Mutating a nanobody against a putative pre-16S rRNA nuclease

The nanobody covers a surface where the target's N-terminal segment lies beside a helix end and the loop leading from it into a strand. This patch of the target, a putative pre-16S rRNA nuclease from Pseudomonadota, mixes hydrophobic side chains, charged groups and exposed backbone.

Target sequence: MSLAAVPHLTAGLQTFLAFDFGLQRTGVATGNVLTRTATPQATIAATGDARLKAIELRIREWQPDALVVGIPFHPDGASHENTRRAQKFSRQLRARFGLKVFEVDERYSTTEALAGGAADADAASACIILEQFLRSLP

Starting nanobody: QVQLVESGGGLVQAGGSLRLSCAASGFSVSGLYAAWYRQAPGKEREWVAAISGYRGITKYADSVKGRFTISRDNAKNTVYLQMNSLKPEDTAVYYCYVQYDSDYWGQGTQVTVSA

Folding the sequences together gives this model.
């Protein structure tokens, strides 16, 4: 059962920062439970520790209550290499920042539609991920 | 291996105080998101308080603001909920929650507040 499907786990969380994880670029979006809409933010074009430092700056800027990470799967739900990389990224966020992290199944993700994608596409994908999450809330 | 064990519940008169403890084993709670939830008979589990690892920011449900305090003692690997000015409406099973590599829940501790 995903965390997004357990309504009491999201109580008290109002604002969110969401990520569309990619090896070279990470799409970013912000949103909240009142509007249930997502706003694209500048894509992070950094990797490794530099990516986490860039995320920390976004956390300081937006003061989100929680983070949201898209997890890509094969259409039938099977894992692949990018699934494991996104899950590792999710664990890095939990350990580094100690904020609540929700994982969203993104089988129709921008990564599938926009392989090698542009920065606007990455942010749009992060918005799709975050709006999927916000729609799952009670 | 990984365990969260709540303690400190019991019967108390309205206006009284209790301190709940959530002792973690198998991992460190330092720097992690932790929270307390409660569930009264016949009701859904509801969030009570949370403490983030990032800057130690605390948040509370409106119904408990000013009366309850969440805290963490990293040396004891324990999360606390100090409950003051208790009301009969606070009667519930209280559950500790910590997010690490998975979602971890304690088994709960009963708090009963008599009029």
């Amino acid at each position: 059962m995903s965390l997004a499907a357990v309504p009491h786990l999201t109580a008290g969380l109002q604002t969110f920062l969401a990520f569309d994880f990619g090896l070279q670029r990470t799409g970013v979006a912000t949103g909240n439970v009142l509007t249930r809409t997502a706003t694209p933010q500048a894509t992070i074009a950094a990797t490794g520790d530099a990516r986490l430092k860039a995320i920390e700056l976004r956390i300081r800027e937006w003061q989100p209550d929680a983070l949201v990470v898209g997890i890509p799967f094969h259409p039938d739900g099977a894992s692949h290499e990018n699934t494991r990389r996104a899950q590792k990224f999710s664990r890095q966020l939990r350990a580094r920042f100690g904020l609540k992290v929700f994982e969203v199944d993104e089988r129709y993700s921008t990564t599938e539609a926009l392989a090698g994608g542009a920065a606007d596409a990455d942010a749009a994908s992060a918005c799709i991920i975050l709006e999927q999450f916000l729609r799952s809330l009670p | 291996q990984v365990q969260l064990v709540e303690s400190g519940g019991g019967l108390v008169q309205a206006g009284g105080s209790l301190r709940l403890s959530c002792a973690a084993s198998g991992f460190s709670v330092s720097g992690l998101y932790a929270a307390w939830y409660r569930q009264a008979p016949g009701k859904e589990r509801e969030w009570v308080a949370a403490i983030s690892g990032y800057r130690g920011i605390t948040k509370y449900a409106d119904s408990v603001k000013g009366r309850f305090t969440i805290s963490r003692d990293n040396a004891k690997n324990t999360v606390y909920l100090q409950m003051n000015s208790l009301k009969p409406e606070d009667t519930a099973v209280y559950y500790c929650y910590v997010q690490y590599d998975s979602d971890y829940w304690g088994q709960g501790t009963q708090v009963t507040v008599s009029a």

The structures here are predictions, and every statement about binding is inferred from them rather than measured. Residues are numbered sequentially along each chain, without an antibody numbering scheme. Each mutant is made from, and compared with, the best design so far, called the baseline.

1. What does Y97V do in the binder's CDR3? Prediction: The mutant ranks far lower. Y97 rests against target L9 and K100 and hydrogen-bonds to the lysine, whereas the valine mutant has no reliable docked position. Valine probably lacks both the reach and the polar group for this job.

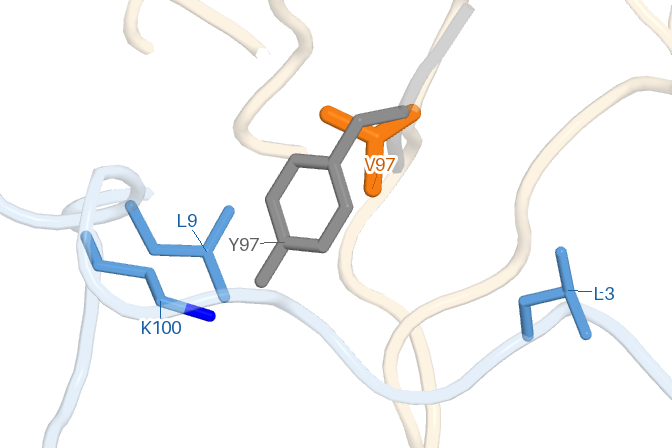
Y97V beside target L3, L9 and K100, with the old side chain gray, the new one orange and target residues blue. Only one of the repeated predictions is pictured each time, with dashes for its possible hydrogen bonds; the text counts only contacts that most of the models share.

2. How does K59N fare in CDR2? Prediction: It is expected to hurt badly. Binder K59 forms a salt bridge with target D65, and with asparagine the complex cannot be placed confidently. A short, neutral amide is likely a poor substitute for a long, positive side chain facing an acid.

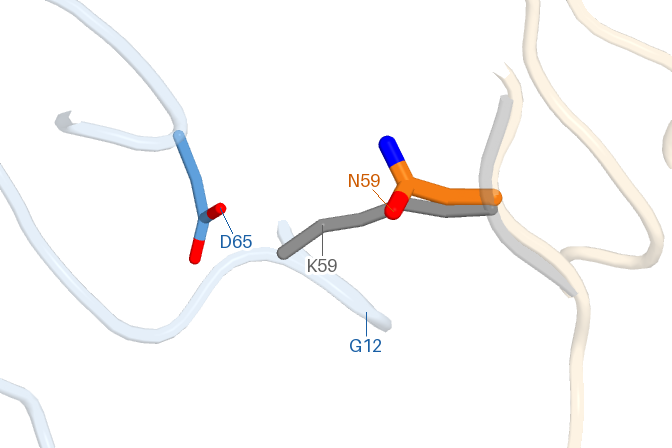
K59N laid onto the earlier pose, with target G12 and D65.

3. What follows from Q99W in CDR3? Prediction: It is predicted to diminish binding sharply. Binder Q99 lies against target R94 and K100 and hydrogen-bonds to the backbone of V101. The mutant's docking is uncertain, perhaps because a rigid indole cannot fit where the slender amide does.

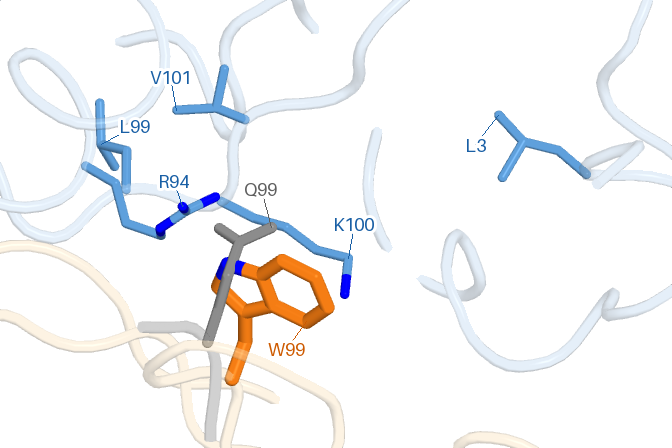
Q99W among target R94, L99, K100 and V101.

4. What is the effect of D103F, also in CDR3? Prediction: The mutant is far inferior by the score. Binder D103 only grazes target L9 and K100, yet phenylalanine leaves no dependable pose. So little contact hardly explains the loss, though the acid may complement the nearby lysine or support the loop's shape.

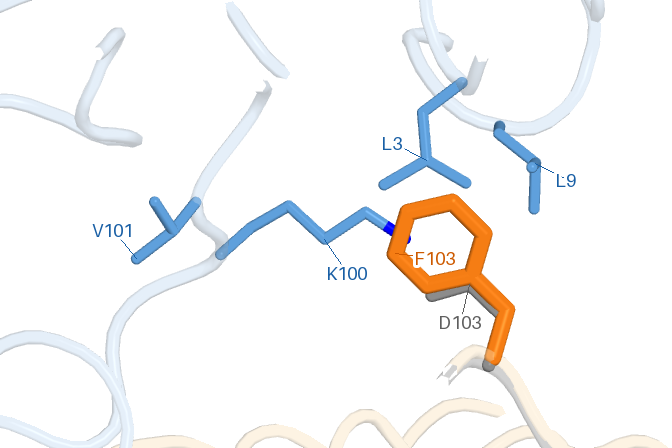
D103F laid onto the earlier pose, near target L9, K100 and V101.

5. Does G31Y in CDR1 change the ranking? Prediction: The mutant falls far below the baseline. Binder G31 skims target R94, A95, F97 and G98, and with tyrosine no convincing complex emerges. There may be no room for a ring at this helix end.

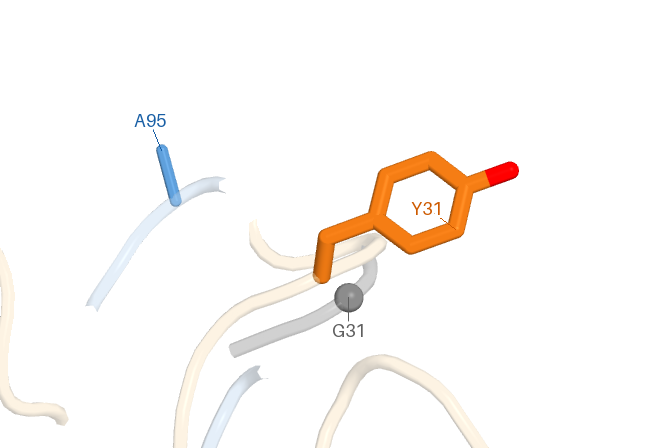
G31Y next to target A95.

6. What about D103L in CDR3? Prediction: Predicted binding is greatly reduced. The aspartate's light contact with target L9 and K100 again gives way to an unresolved pose. Aromatic and aliphatic replacements both lose, suggesting that the charge or polarity of binder D103 matters.

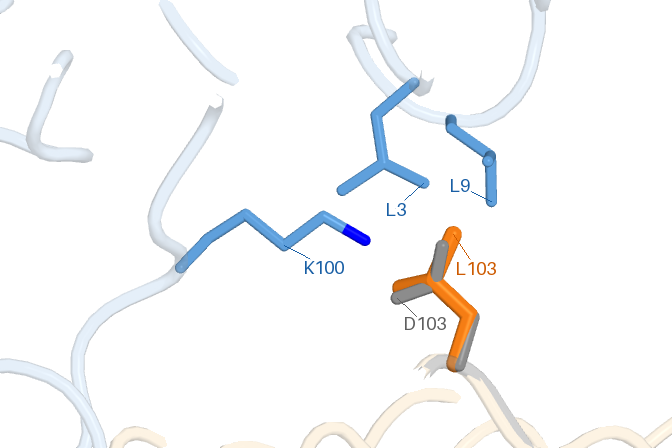
D103L laid onto the earlier pose, near target L3, L9 and K100.

7. How does Y97L in CDR3 compare? Prediction: This mutant ranks lower. Leucine just brushes target L9, giving up the tyrosine's packing and its hydrogen bond to target K100. Binder Q99 gains hydrogen bonds to target K100 and the L99 backbone, while binder Y100 loses its backbone bond to target R94. As with valine, hydrophobicity alone seems insufficient.

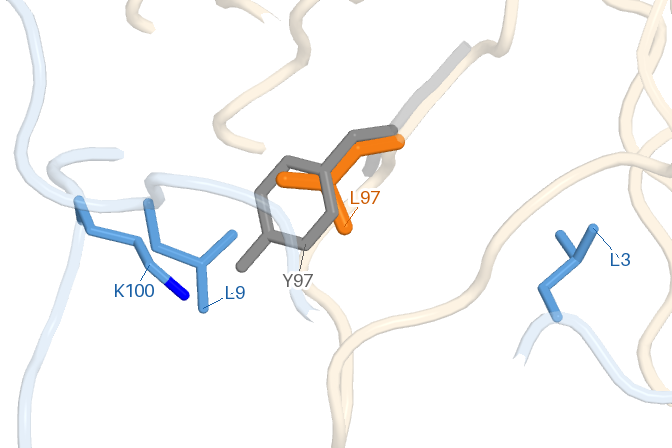
Y97L beside target L3, L9 and K100.

8. What happens with Y100A in CDR3? Prediction: It is expected to help, and it joins the baseline. Binder Y100 hydrogen-bonds to target R94 through its backbone, while alanine makes only a glancing contact. Binder Y97 also stops packing against target L9. These losses do not explain the gain, although shedding a ring that does no packing on the target may let the loop settle.

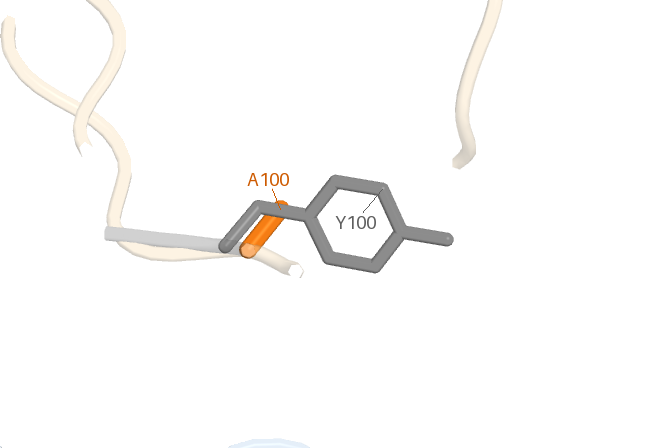
Y100A, with no target residue close enough to draw.

9. Where does Y54E in CDR2 leave the design? Prediction: It ranks far lower than the new baseline. Binder Y54 now nestles against target I59 and L99, with a backbone-to-backbone hydrogen bond to F97. Glutamate holds no lasting contact, and binder Y37 and R45 lose their packing on target H8. A charge probably suits this hydrophobic spot poorly.

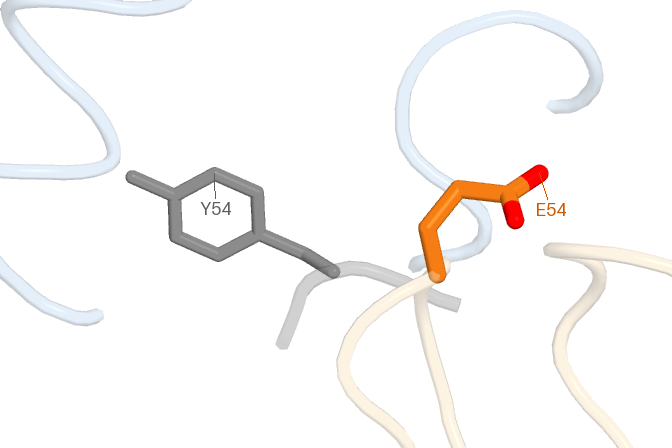
Y54E with the old binder laid onto the new pose and no target residue close enough to draw.

10. And Y54F at the same position? Prediction: This too is expected to hurt badly. Phenylalanine gives up the tyrosine's contacts and merely brushes target A95 and R96, while binder K59 loses a hydrogen bond to the target G12 backbone. Together the two mutants suggest that both ring and hydroxyl matter, although the contacts show no specific role for the hydroxyl.

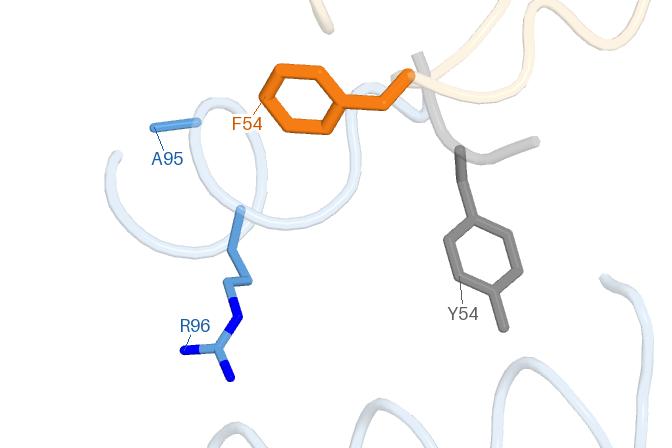
Y54F near target A95 and R96, with the old binder laid onto the new pose.

11. What does S52N do in CDR2? Prediction: It is predicted to boost binding greatly and is carried forward alongside Y100A. Binder S52 scarcely reaches target G98 and L99, whereas asparagine packs against L99. The slightly larger side chain plausibly fills a gap while staying polar beside the target's exposed loop.

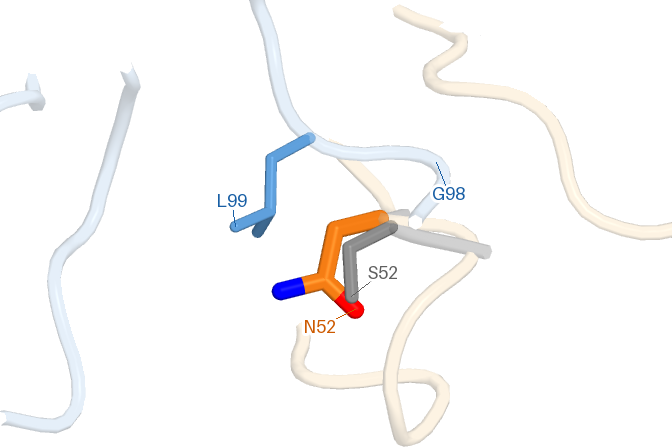
S52N beside target G98 and L99.

12. How does Q99K fare in CDR3? Prediction: The mutant is far inferior by the score. Glutamine's packing on target R94 and K100 and its bond to the V101 backbone give way to uncertain docking. Lysine may be repelled by those basic neighbours, and like tryptophan it lacks the amide that seems to fit here.

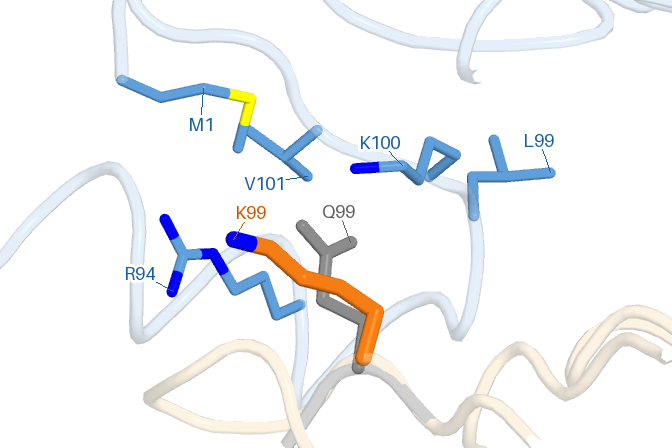
Q99K laid onto the earlier pose, among target R94, L99, K100 and V101.

13. What comes of G53S in CDR2? Prediction: Predicted binding is much reduced. Serine keeps the glycine's backbone-to-backbone hydrogen bond with target G98, but binder K59 loses its bond to the target G12 backbone. Binder Q99 gains bonds to target K100 and the L99 backbone. Even a small side chain may strain this turn and shift the binder.

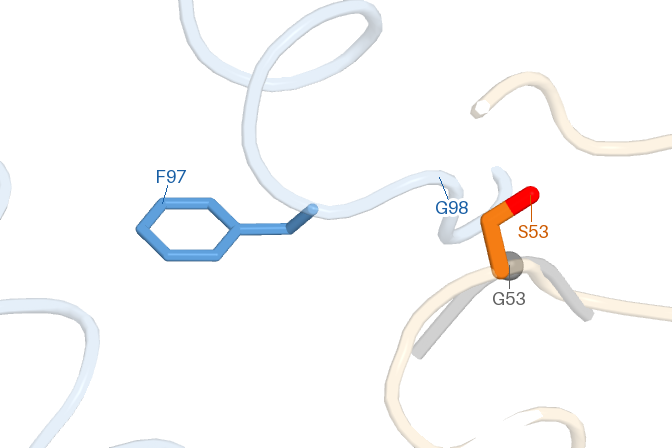
G53S beside target F97 and G98.

14. What is the outcome of D101T in CDR3? Prediction: Predicted binding is essentially unchanged, and the baseline keeps D101. Both aspartate and threonine hydrogen-bond to target R94 through their own backbone, which probably explains why the side chain makes little difference.

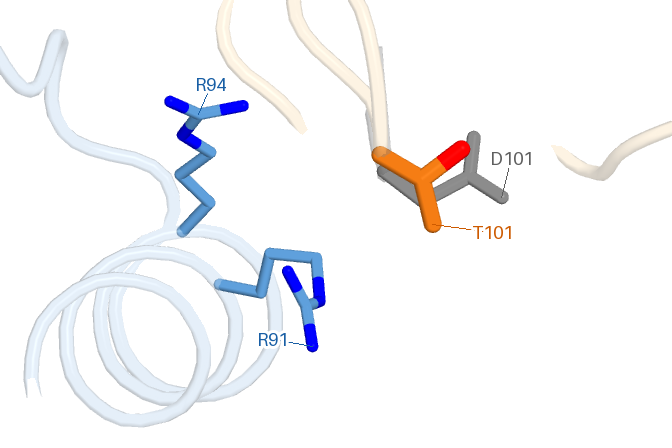
D101T near target R91 and R94.

15. How does L32I in CDR1 rank? Prediction: It ranks lower than the baseline. Binder L32 lightly touches target R94, A95 and G98, and isoleucine retains only the touch on G98. Branching closer to the backbone may draw the side chain away from the helix end.

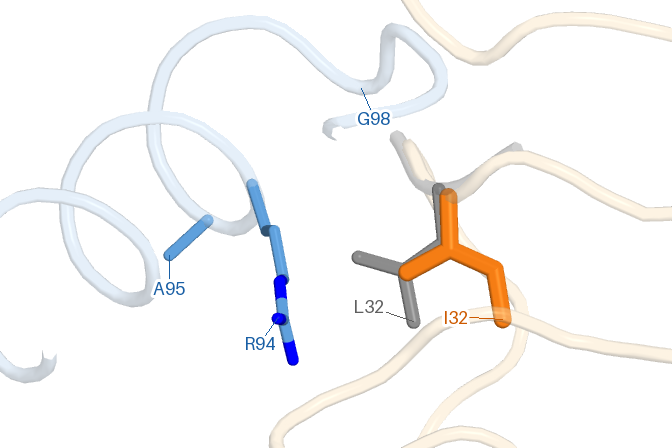
L32I near target R94, A95 and G98.

16. What does K59P do in CDR2? Prediction: It is predicted to diminish binding severely. Binder K59 bridges to target D65 and hydrogen-bonds to the G12 backbone, while proline makes no persistent contact. Binder Q99 again picks up bonds to target K100 and the L99 backbone, without rescuing the mutant. Like asparagine, proline lacks the reach and charge this site appears to need.

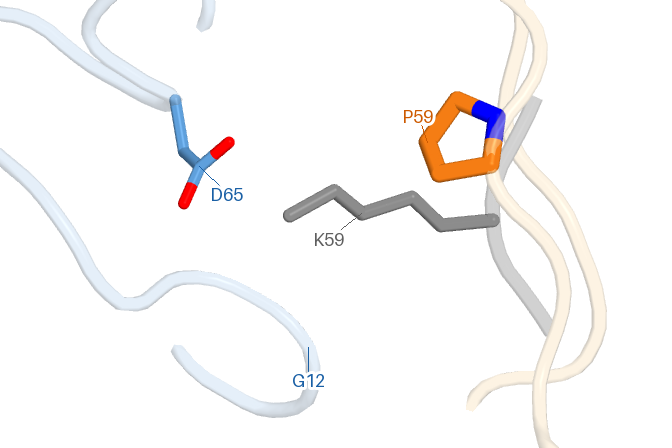
K59P near target G12 and D65.

The best design carries S52N and Y100A. It ranks far higher than the starting nanobody, and its interface is predicted with confidence.

Final nanobody: QVQLVESGGGLVQAGGSLRLSCAASGFSVSGLYAAWYRQAPGKEREWVAAINGYRGITKYADSVKGRFTISRDNAKNTVYLQMNSLKPEDTAVYYCYVQADSDYWGQGTQVTVSA

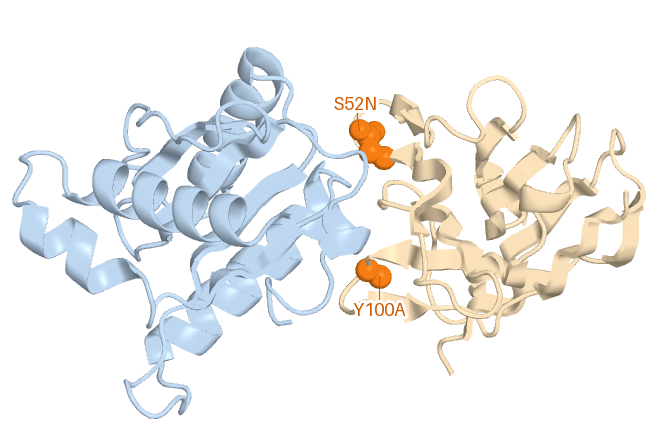
The final complex, with the target pale blue, the binder pale orange and the side chains that differ from the start as orange spheres.

Against this target, the predictions favor a CDR2 fitted closely to the loop from target F97 to L99. The binder does best with asparagine at 52 against target L99, glycine at 53 pairing with the G98 backbone, and tyrosine at 54 against I59 and L99. A long, positive lysine at binder 59 reaches target D65 and G12.

In CDR3, the predictions favor tyrosine at 97 to pack against and hydrogen-bond to target K100, and glutamine at 99 to reach the target V101 backbone. Small alanine is preferred to tyrosine at 100 and aspartate to hydrophobic residues at 103, while 101 accepts aspartate or threonine. Binder Y33 also packs on target K100, and framework Y37, W47 and W105 cover target H8, L9, A11 and G12, though none of these binder positions is tested.

The predictions argue against enlarging binder G31 or G53, swapping L32 for isoleucine, putting aliphatic residues at 97, or placing bulk or positive charge at 99. New hydrogen bonds alone are a poor guide, since those gained by binder Q99 appear only in mutants that rank lower.